# Side-chain substitutions in a minibinder against an ESCO zinc-finger protein

The target is the N-acetyltransferase ESCO zinc-finger domain-containing protein from Cystobacterineae.

Target sequence: MSEARTMRNFIETIPATGDGYCRVCDHPYSKLLPDEEKAHRVYHRRYLRAVDGVGAPVPRYVRQEMTHEGLRKMRHGETLEERVEGAELWLRARHHDHLEQVLRDGSERLDVRAFFTRMEEDGLEGRFADDVARELRRRYSDNWTGY

Starting binder: MDPILEFLIEKAIERLNSIIKFLEKFRENPEEVTKNDVEDFADDVESFLFYAKEIKMRILLWYAREQKERQ

A model of the two together, with the target as the first chain:
């Protein structure tokens, strides 16, 4: 069965703007740009394989709520554990952004520990308070040397 | 109604109400505005902008479907 024909059933277009949206893979794009339509077909195929296998990124609106709640818990949590829970929620949302990027460009898929370790190597300064960062390192860092 | 659209609208209204409350405080009593208030406002604005764009897209797509079905 042609993927192109099946794909047309899931794509909606706003005629006035040419903006399109795929309700299967949560992928917006412009039909006025041929490279974006081809990129969507690649992404859609990878998305379906991820659903059947290692897991696809959650929808963008779910990630937005995870991000907002995470930031609020980090800012307003009364205990270290509450603030770390917020940081973990925020981290999981960023990890789903990574999963989306993997589907977009075919780059290496990282699990959440490897993803955090890469972020740590890029620097955590300004992202987290020192006590939260120390706890995240303990929980997720591959560079952690605890016994 | 589409349950996702219902969720988006509910969240957008929630964020908009928070933004309004901050803007009223800022306009009337700026000396009482805290750093947490400003950071919460910035997050609420980013969240609202995301939901507003998603809502716009879904309503425009819904409207396009309704016009086609009436033909």
């Amino acid at each position: 069965m042609s993927e192109a024909r099946t794909m047309r059933n899931f794509i909606e277009t706003i005629p006035a703007t040419g903006d399109g949206y795929c309700r299967v893979c949560d992928h917006p794009y412009s039909k006025l740009l041929p490279d974006e339509e081809k990129a969507h077909r690649v992404y859609h195929r990878r998305y379906l394989r991820a659903v059947d296998g290692v897991g696809a990124p959650v929808p963008r609106y779910v990630r937005q709520e995870m991000t907002h709640e995470g930031l609020r818990k980090m800012r307003h949590g009364e205990t270290l554990e509450e603030r770390v829970e917020g940081a973990e929620l925020w981290l999981r949302a960023r990890h789903h952004d990574h999963l989306e990027q993997v589907l977009r460009d075919g780059s290496e898929r990282l699990d959440v520990r490897a993803f955090f370790t890469r972020m740590e190597e890029d620097g955590l300064e300004g992202r987290f308070a020192d006590d939260v960062a120390r706890e995240l390192r303990r929980r997720y860092s591959d560079n952690w040397t605890g016994y | 109604m589409d349950p996702i659209l219902e969720f988006l609208i509910e969240k957008a209204i929630e964020r908009l109400n928070s933004i309004i409350k901050f803007l009223e405080k800022f306009r009337e009593n700026p000396e009482e505005v805290t750093k947490n208030d400003v950071e919460d406002f910035a997050d609420d604005v980013e969240s609202f902008l995301f939901y507003a764009k998603e809502i716009k897209m879904r309503i425009l797509l819904w409207y396009a479907r309704e016009q086609k079905e009436r033909q």

All structures and binding effects described here were computed, and none was measured.

## The target helix around Gln64 and Glu65

The first candidate carried Arg15→Tyr/Ala64→Trp. The binder's Arg15 had formed a salt bridge with target Glu65 and a hydrogen bond with His68, while its Ala64 rested on target Pro15. The pair was predicted to leave it an equally good binder. Tyr15 hydrogen-bonded to Glu65 and Trp64 also reached target Ile14, perhaps offsetting the lost salt bridge. The starting design remained the parent, the best design so far.

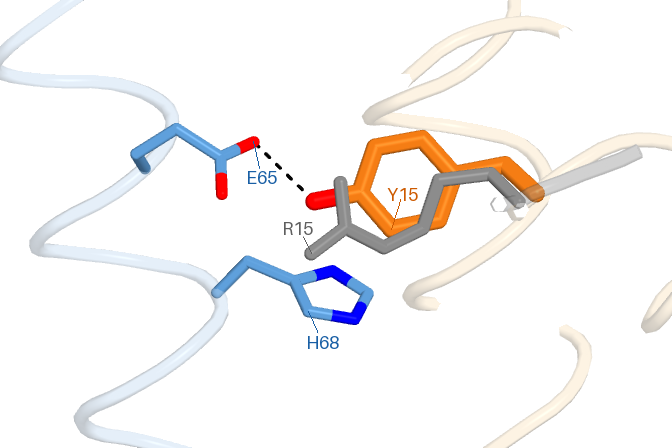
Arg15→Tyr beside target Glu65 and His68, with the old side chain gray, the new one orange and target residues blue. These views use one predicted model apiece and draw its polar contacts as dashes; the description keeps to bonds found in a majority of the models.

Ile4→Gln/Tyr51→Trp changed a residue lying against target Tyr61 and another that touched Gln64 and hydrogen-bonded to Glu65. With both in place, the binder was predicted to fall far short of the parent. Gln4 hydrogen-bonded to Tyr61 and Trp51 spread onto it, but binder Phe7 lost touch with Glu65. Either added polarity or added bulk may have disturbed this patch.

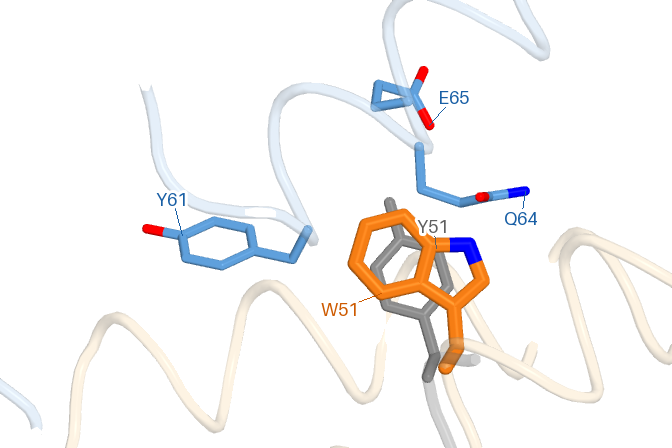
Tyr51→Trp with target Tyr61, Gln64 and Glu65.

Tyr51→Phe removed only the hydroxyl from that ring beside target Gln64 and Glu65. This substitution strengthened predicted binding. Phe51 kept the packing without the hydrogen bond, while binder Ser47 met target His68 and binder Arg58 paired with target Asp26. A hydroxyl must shed water to enter an interface, and this one may not have repaid the cost. The candidate became the parent.

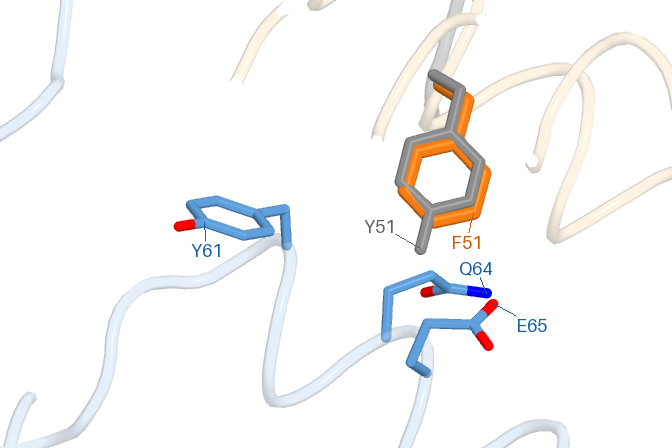
Tyr51→Phe with target Tyr61, Gln64 and Glu65.

Ser47→His/Phe50→Val altered the serine against target His68 and the ring covering Arg60, Tyr61 and Gln64. Relative to the parent, the pair greatly weakened the predicted association. The binder could not be placed reliably, so contacts offered no explanation. Valine may have left a gap, or histidine may have crowded the site.

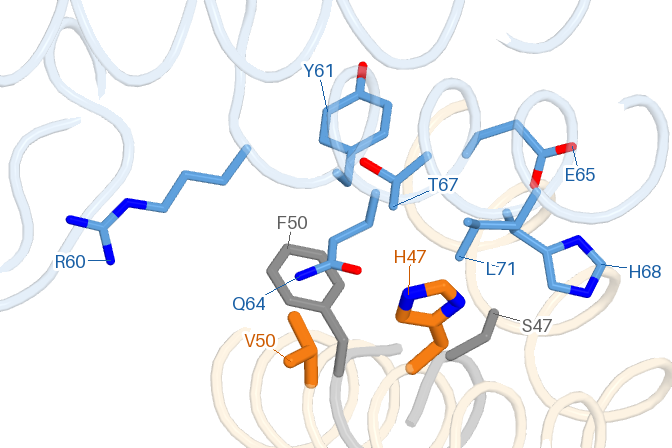
Ser47→His/Phe50→Val with target Arg60, Tyr61, Gln64, Glu65, Thr67, His68 and Leu71.

## Along the binder's second helix

In Asp43→Lys/Leu60→Gln, the original aspartate had paired with target Arg75 and touched Leu71, and the leucine had rested on Pro15. The substitutions left a much weaker binder in the prediction, with no dependable bound arrangement. Lysine facing arginine would be repulsive, and glutamine would dilute a nonpolar contact, though neither was tested alone.

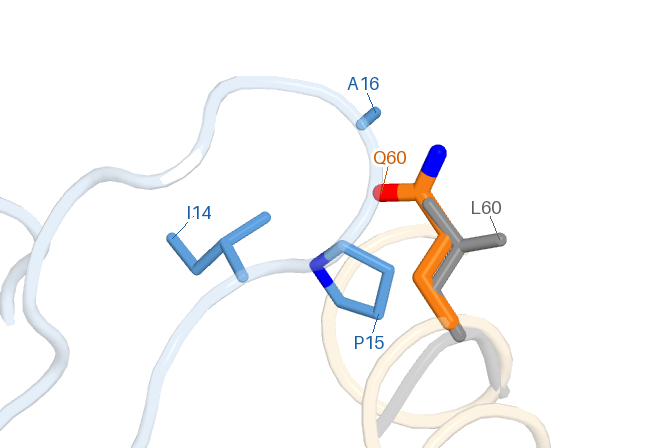
Leu60→Gln, overlaid on the parent's pose, with target Ile14, Pro15 and Ala16.

Met57→Lys replaced a side chain nestled against target Ile14 and Tyr21. With it in place, the binder was expected to match the parent, which was retained. Lys57 kept both contacts, probably because its long hydrocarbon stem can stand in for methionine.

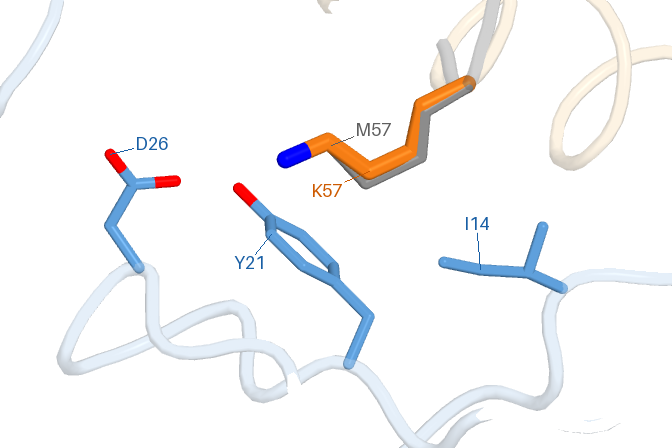
Met57→Lys with target Ile14, Tyr21 and Asp26.

Phe50→Leu exchanged the ring over target Arg60, Tyr61 and Gln64 for a smaller hydrophobic group. It weakened predicted binding. Leu50 still touched Tyr61 and Gln64 but missed Arg60, suggesting that the site rewards a broad ring as well as hydrophobicity.

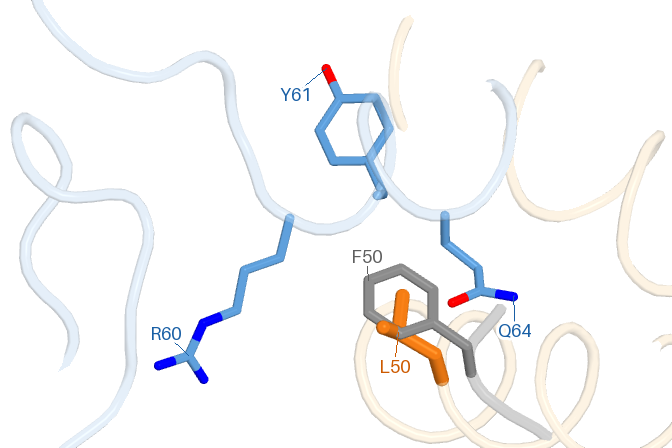
Phe50→Leu with target Arg60, Tyr61 and Gln64.

Glu39→Tyr/Asp40→Asn neutralized acids that both paired with target Arg75, with Asp40 also engaging Arg72 and His76. Relative to the parent, the computed association was far weaker. Asn40 kept the hydrogen bond to His76 and Tyr39 lay against Arg75, but their salt bridges were gone. The arginines probably needed more negative charge opposite them.

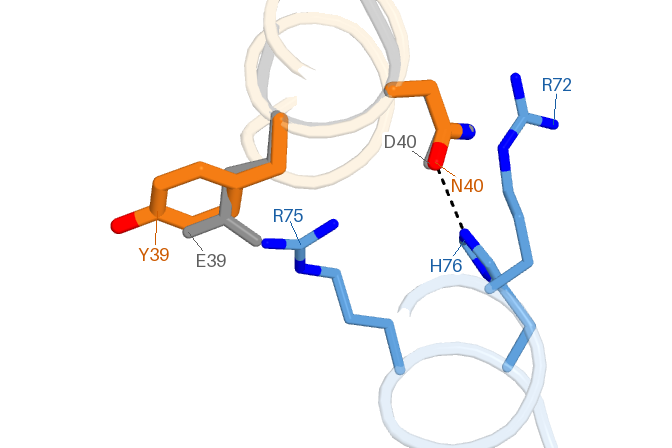
Glu39→Tyr/Asp40→Asn with target Arg72, Arg75 and His76.

## Tyr61 and the arginine patch

Ile4→Met changed a first-helix residue in contact with target Tyr61. It was predicted to yield a weaker binder. Met4 kept that contact, but binder Leu8 came away from Tyr61 and binder Arg58 lost its salt bridge, despite some new packing elsewhere. Branched isoleucine may seat the helix better than flexible methionine.

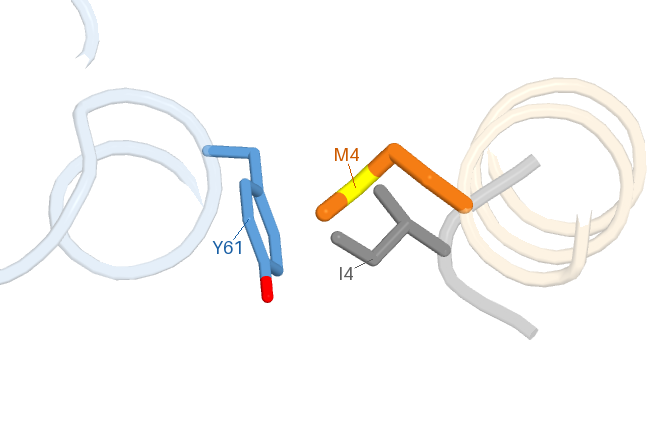
Ile4→Met with target Tyr61.

Glu39→Leu/Gln67→Glu replaced a salt-bridge partner of target Arg75 and a residue with no lasting target contact. With these in place, the binder was predicted to perform about as well as the parent, and neither was kept. Leu39 still lay along Arg75, and Glu67 stayed clear of the target. Binder Asp40 and Asp43 presumably supplied enough charge.

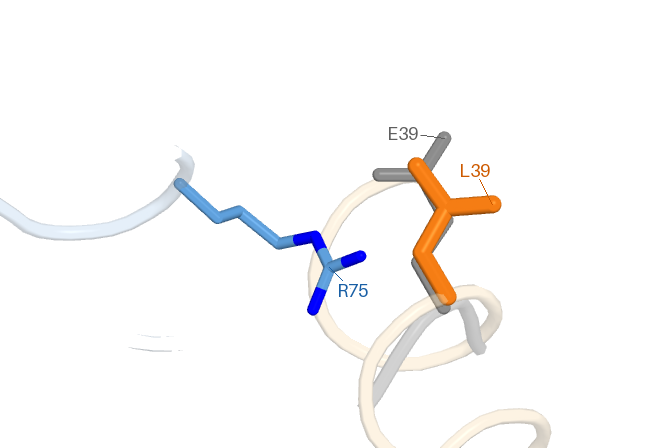
Glu39→Leu with target Arg75.

Asp44→Val/Leu60→Ile changed an acid bonded to target His68 and Arg72, along with the leucine on Pro15. The pair sharply weakened predicted binding. Ile60 preserved its contact, but Val44 only grazed His68, and binder Asp40 also lost its salt bridge to Arg72. That collapse points toward Asp44, although an effect of Ile60 could not be excluded.

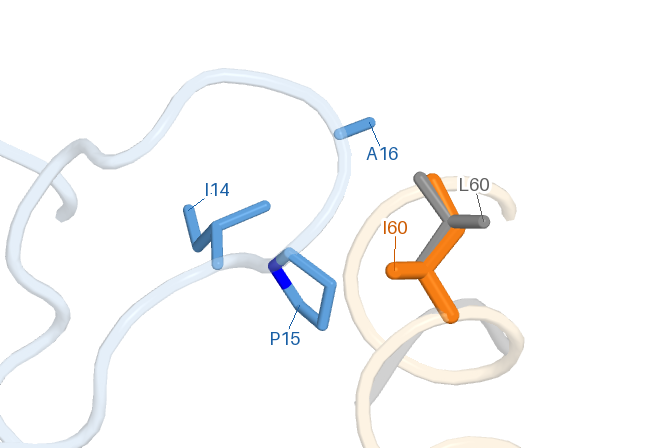
Leu60→Ile with target Ile14, Pro15 and Ala16.

## The rim near Arg23 and the Phe50 site

Glu14→Lys/Arg58→His altered a binder residue with no persistent target contact and the arginine paired with target Asp26. Relative to the parent, it strengthened the predicted association. His58 hydrogen-bonded to target Arg23, which also gained a salt bridge from binder Asp2, while Lys14 remained out of contact. Removing a positive charge near Arg23 may have helped, but neither substitution was tested separately. Both passed into the new parent.

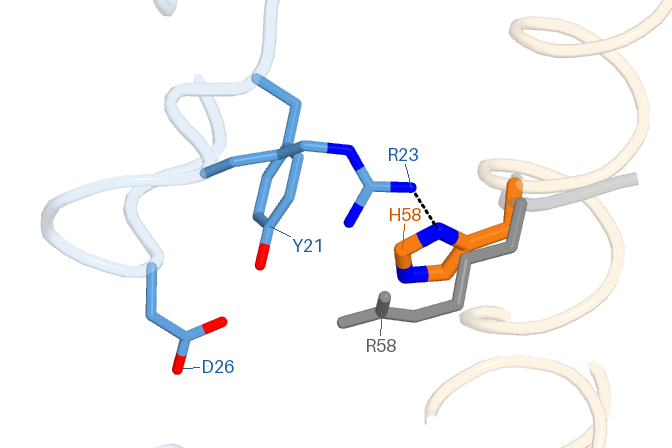
Arg58→His with target Tyr21, Arg23 and Asp26.

Glu46→Asn changed a residue that only brushed target Gln64. It left the binder about equally good in the prediction and was not adopted. Asn46 was just as peripheral, so the charge here probably mattered little.

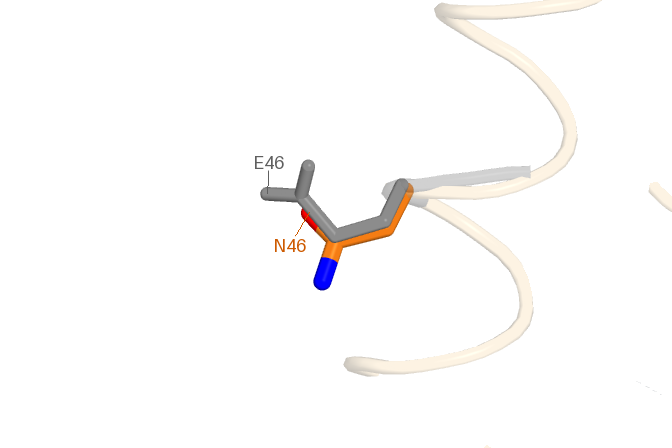
Glu46→Asn, with no target residue near enough to be drawn.

Phe50→Asp/Phe51→Glu put acids in place of the rings covering target Arg60, Tyr61, Gln64 and Glu65. With both present, the binder was predicted to underperform the parent badly, and its placement was uncertain. Likely causes were lost nonpolar surface, the cost of burying charges, and repulsion from Glu65.

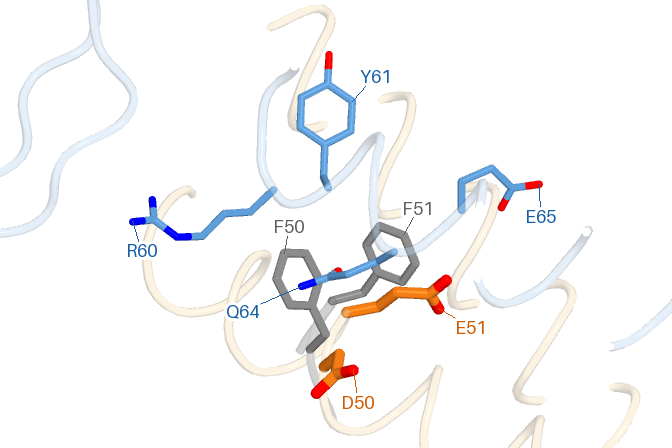
Phe50→Asp/Phe51→Glu with target Arg60, Tyr61, Gln64 and Glu65.

Phe50→Gln put a neutral polar group where the ring had met target Arg60, Tyr61 and Gln64. It greatly weakened predicted binding. Gln50 touched only Gln64, and binder Glu54 lost its salt bridge to Arg60. Together with the leucine result, this suggested that both size and nonpolar character mattered.

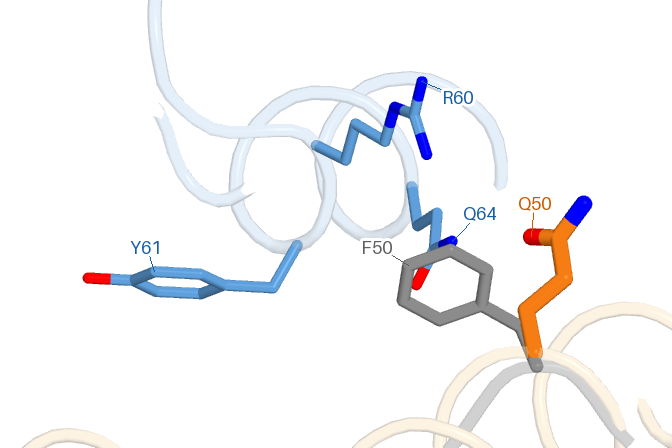
Phe50→Gln with target Arg60, Tyr61 and Gln64.

## Around Arg75 and the binder's N-terminus

Leu8→Val/Glu39→Leu shortened a side chain on target Tyr61 and removed an acid paired with Arg75. The predicted association was essentially unaltered relative to the parent, which stayed in place. Val8 and Leu39 each still touched the same partner, again suggesting that the Glu39 salt bridge was dispensable.

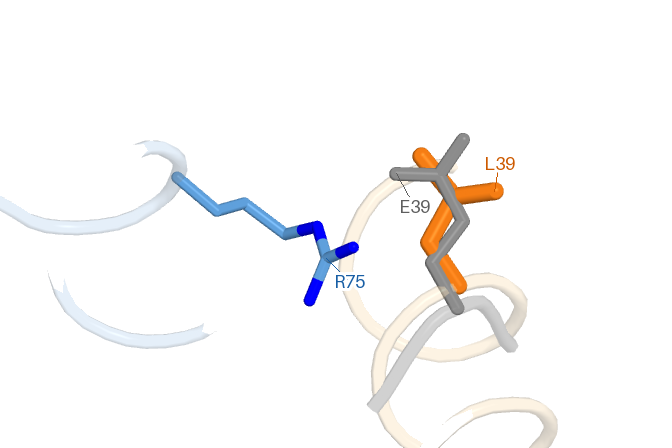
Glu39→Leu with target Arg75.

Glu39→Lys/Glu54→Val replaced acids paired with target Arg75 and Arg60, respectively. The substitutions were predicted to leave a weaker binder. Lys39 lay against Arg75, and Val54 made no stable contact. Since neutral leucine had been tolerated at position 39, the likely cost was the new positive charge, the lost Arg60 pairing, or both.

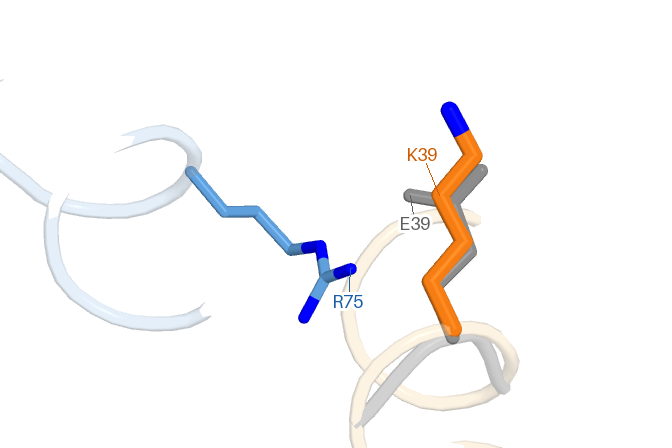
Glu39→Lys with target Arg75.

Asp40→Trp replaced the acid linking target Arg72, Arg75 and His76. With it in place, the binder was predicted to trail the parent by a wide margin. Trp40 touched Arg72 and hydrogen-bonded to His76 but could form no salt bridges, and binder Asn36 and Glu39 lost their hold on Arg75. Packing apparently could not replace a compact negative charge.

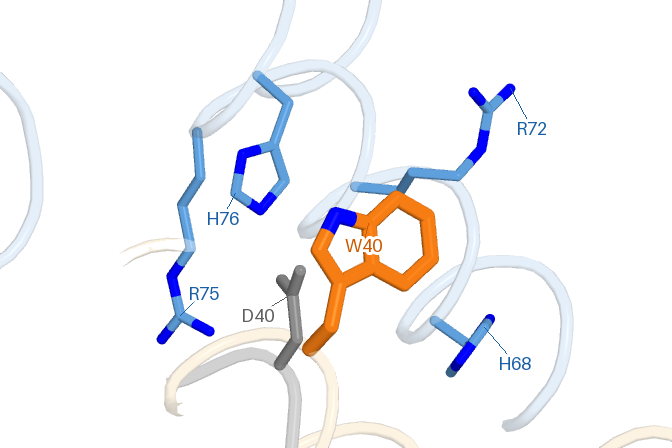
Asp40→Trp with target His68, Arg72, Arg75 and His76.

Pro3→Glu changed a binder residue with no consistent target contact. It left predicted binding about as it was and was not kept. Glu3 also stayed off the interface, which probably explains the indifference.

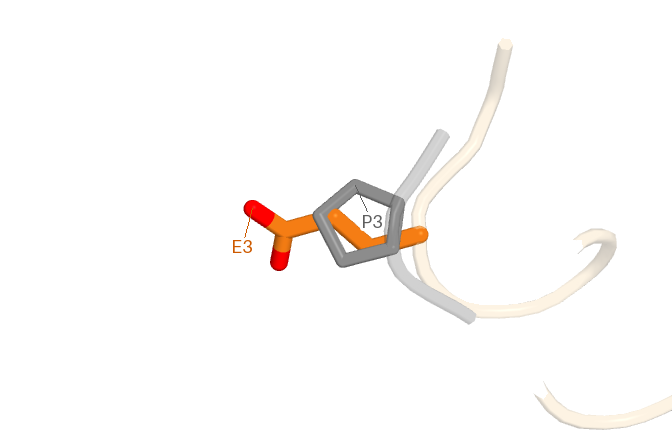
Pro3→Glu, with no target residue close enough to be shown.

## What the target wants from a binder

The best design carried Glu14→Lys, Tyr51→Phe and Arg58→His. It had a confidently modelled interface and was predicted to bind better than the starting design.

Final binder: MDPILEFLIEKAIKRLNSIIKFLEKFRENPEEVTKNDVEDFADDVESFLFFAKEIKMHILLWYAREQKERQ

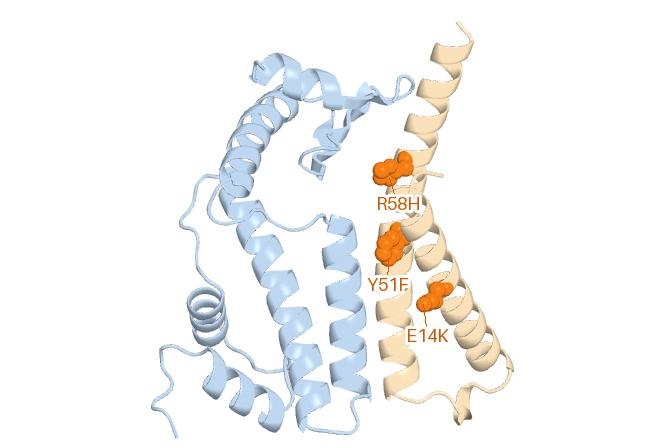
The final complex, with the target pale blue, the binder pale orange and side chains that differ from the start as orange spheres.

The predictions favored an aromatic center against target Arg60, Tyr61, Gln64 and Glu65. Binder position 50 did best with phenylalanine, position 51 preferred phenylalanine to tyrosine, and position 4 preferred isoleucine to methionine.

They also favored acids facing target Arg72 and Arg75. The evidence was clearest for binder Asp40, while support for Asp43, Asp44 and the Arg60 partner Glu54 came only from paired substitutions. At the rim, His58 near target Arg23 was favored in combination with Lys14. Binder positions 3, 8, 39, 46 and 57 each accepted a substitution with little change.

The predictions argued against smaller or polar residues at position 50, against trading the central aspartates for bulk or neutral groups, and probably against lysines opposite the target's arginines.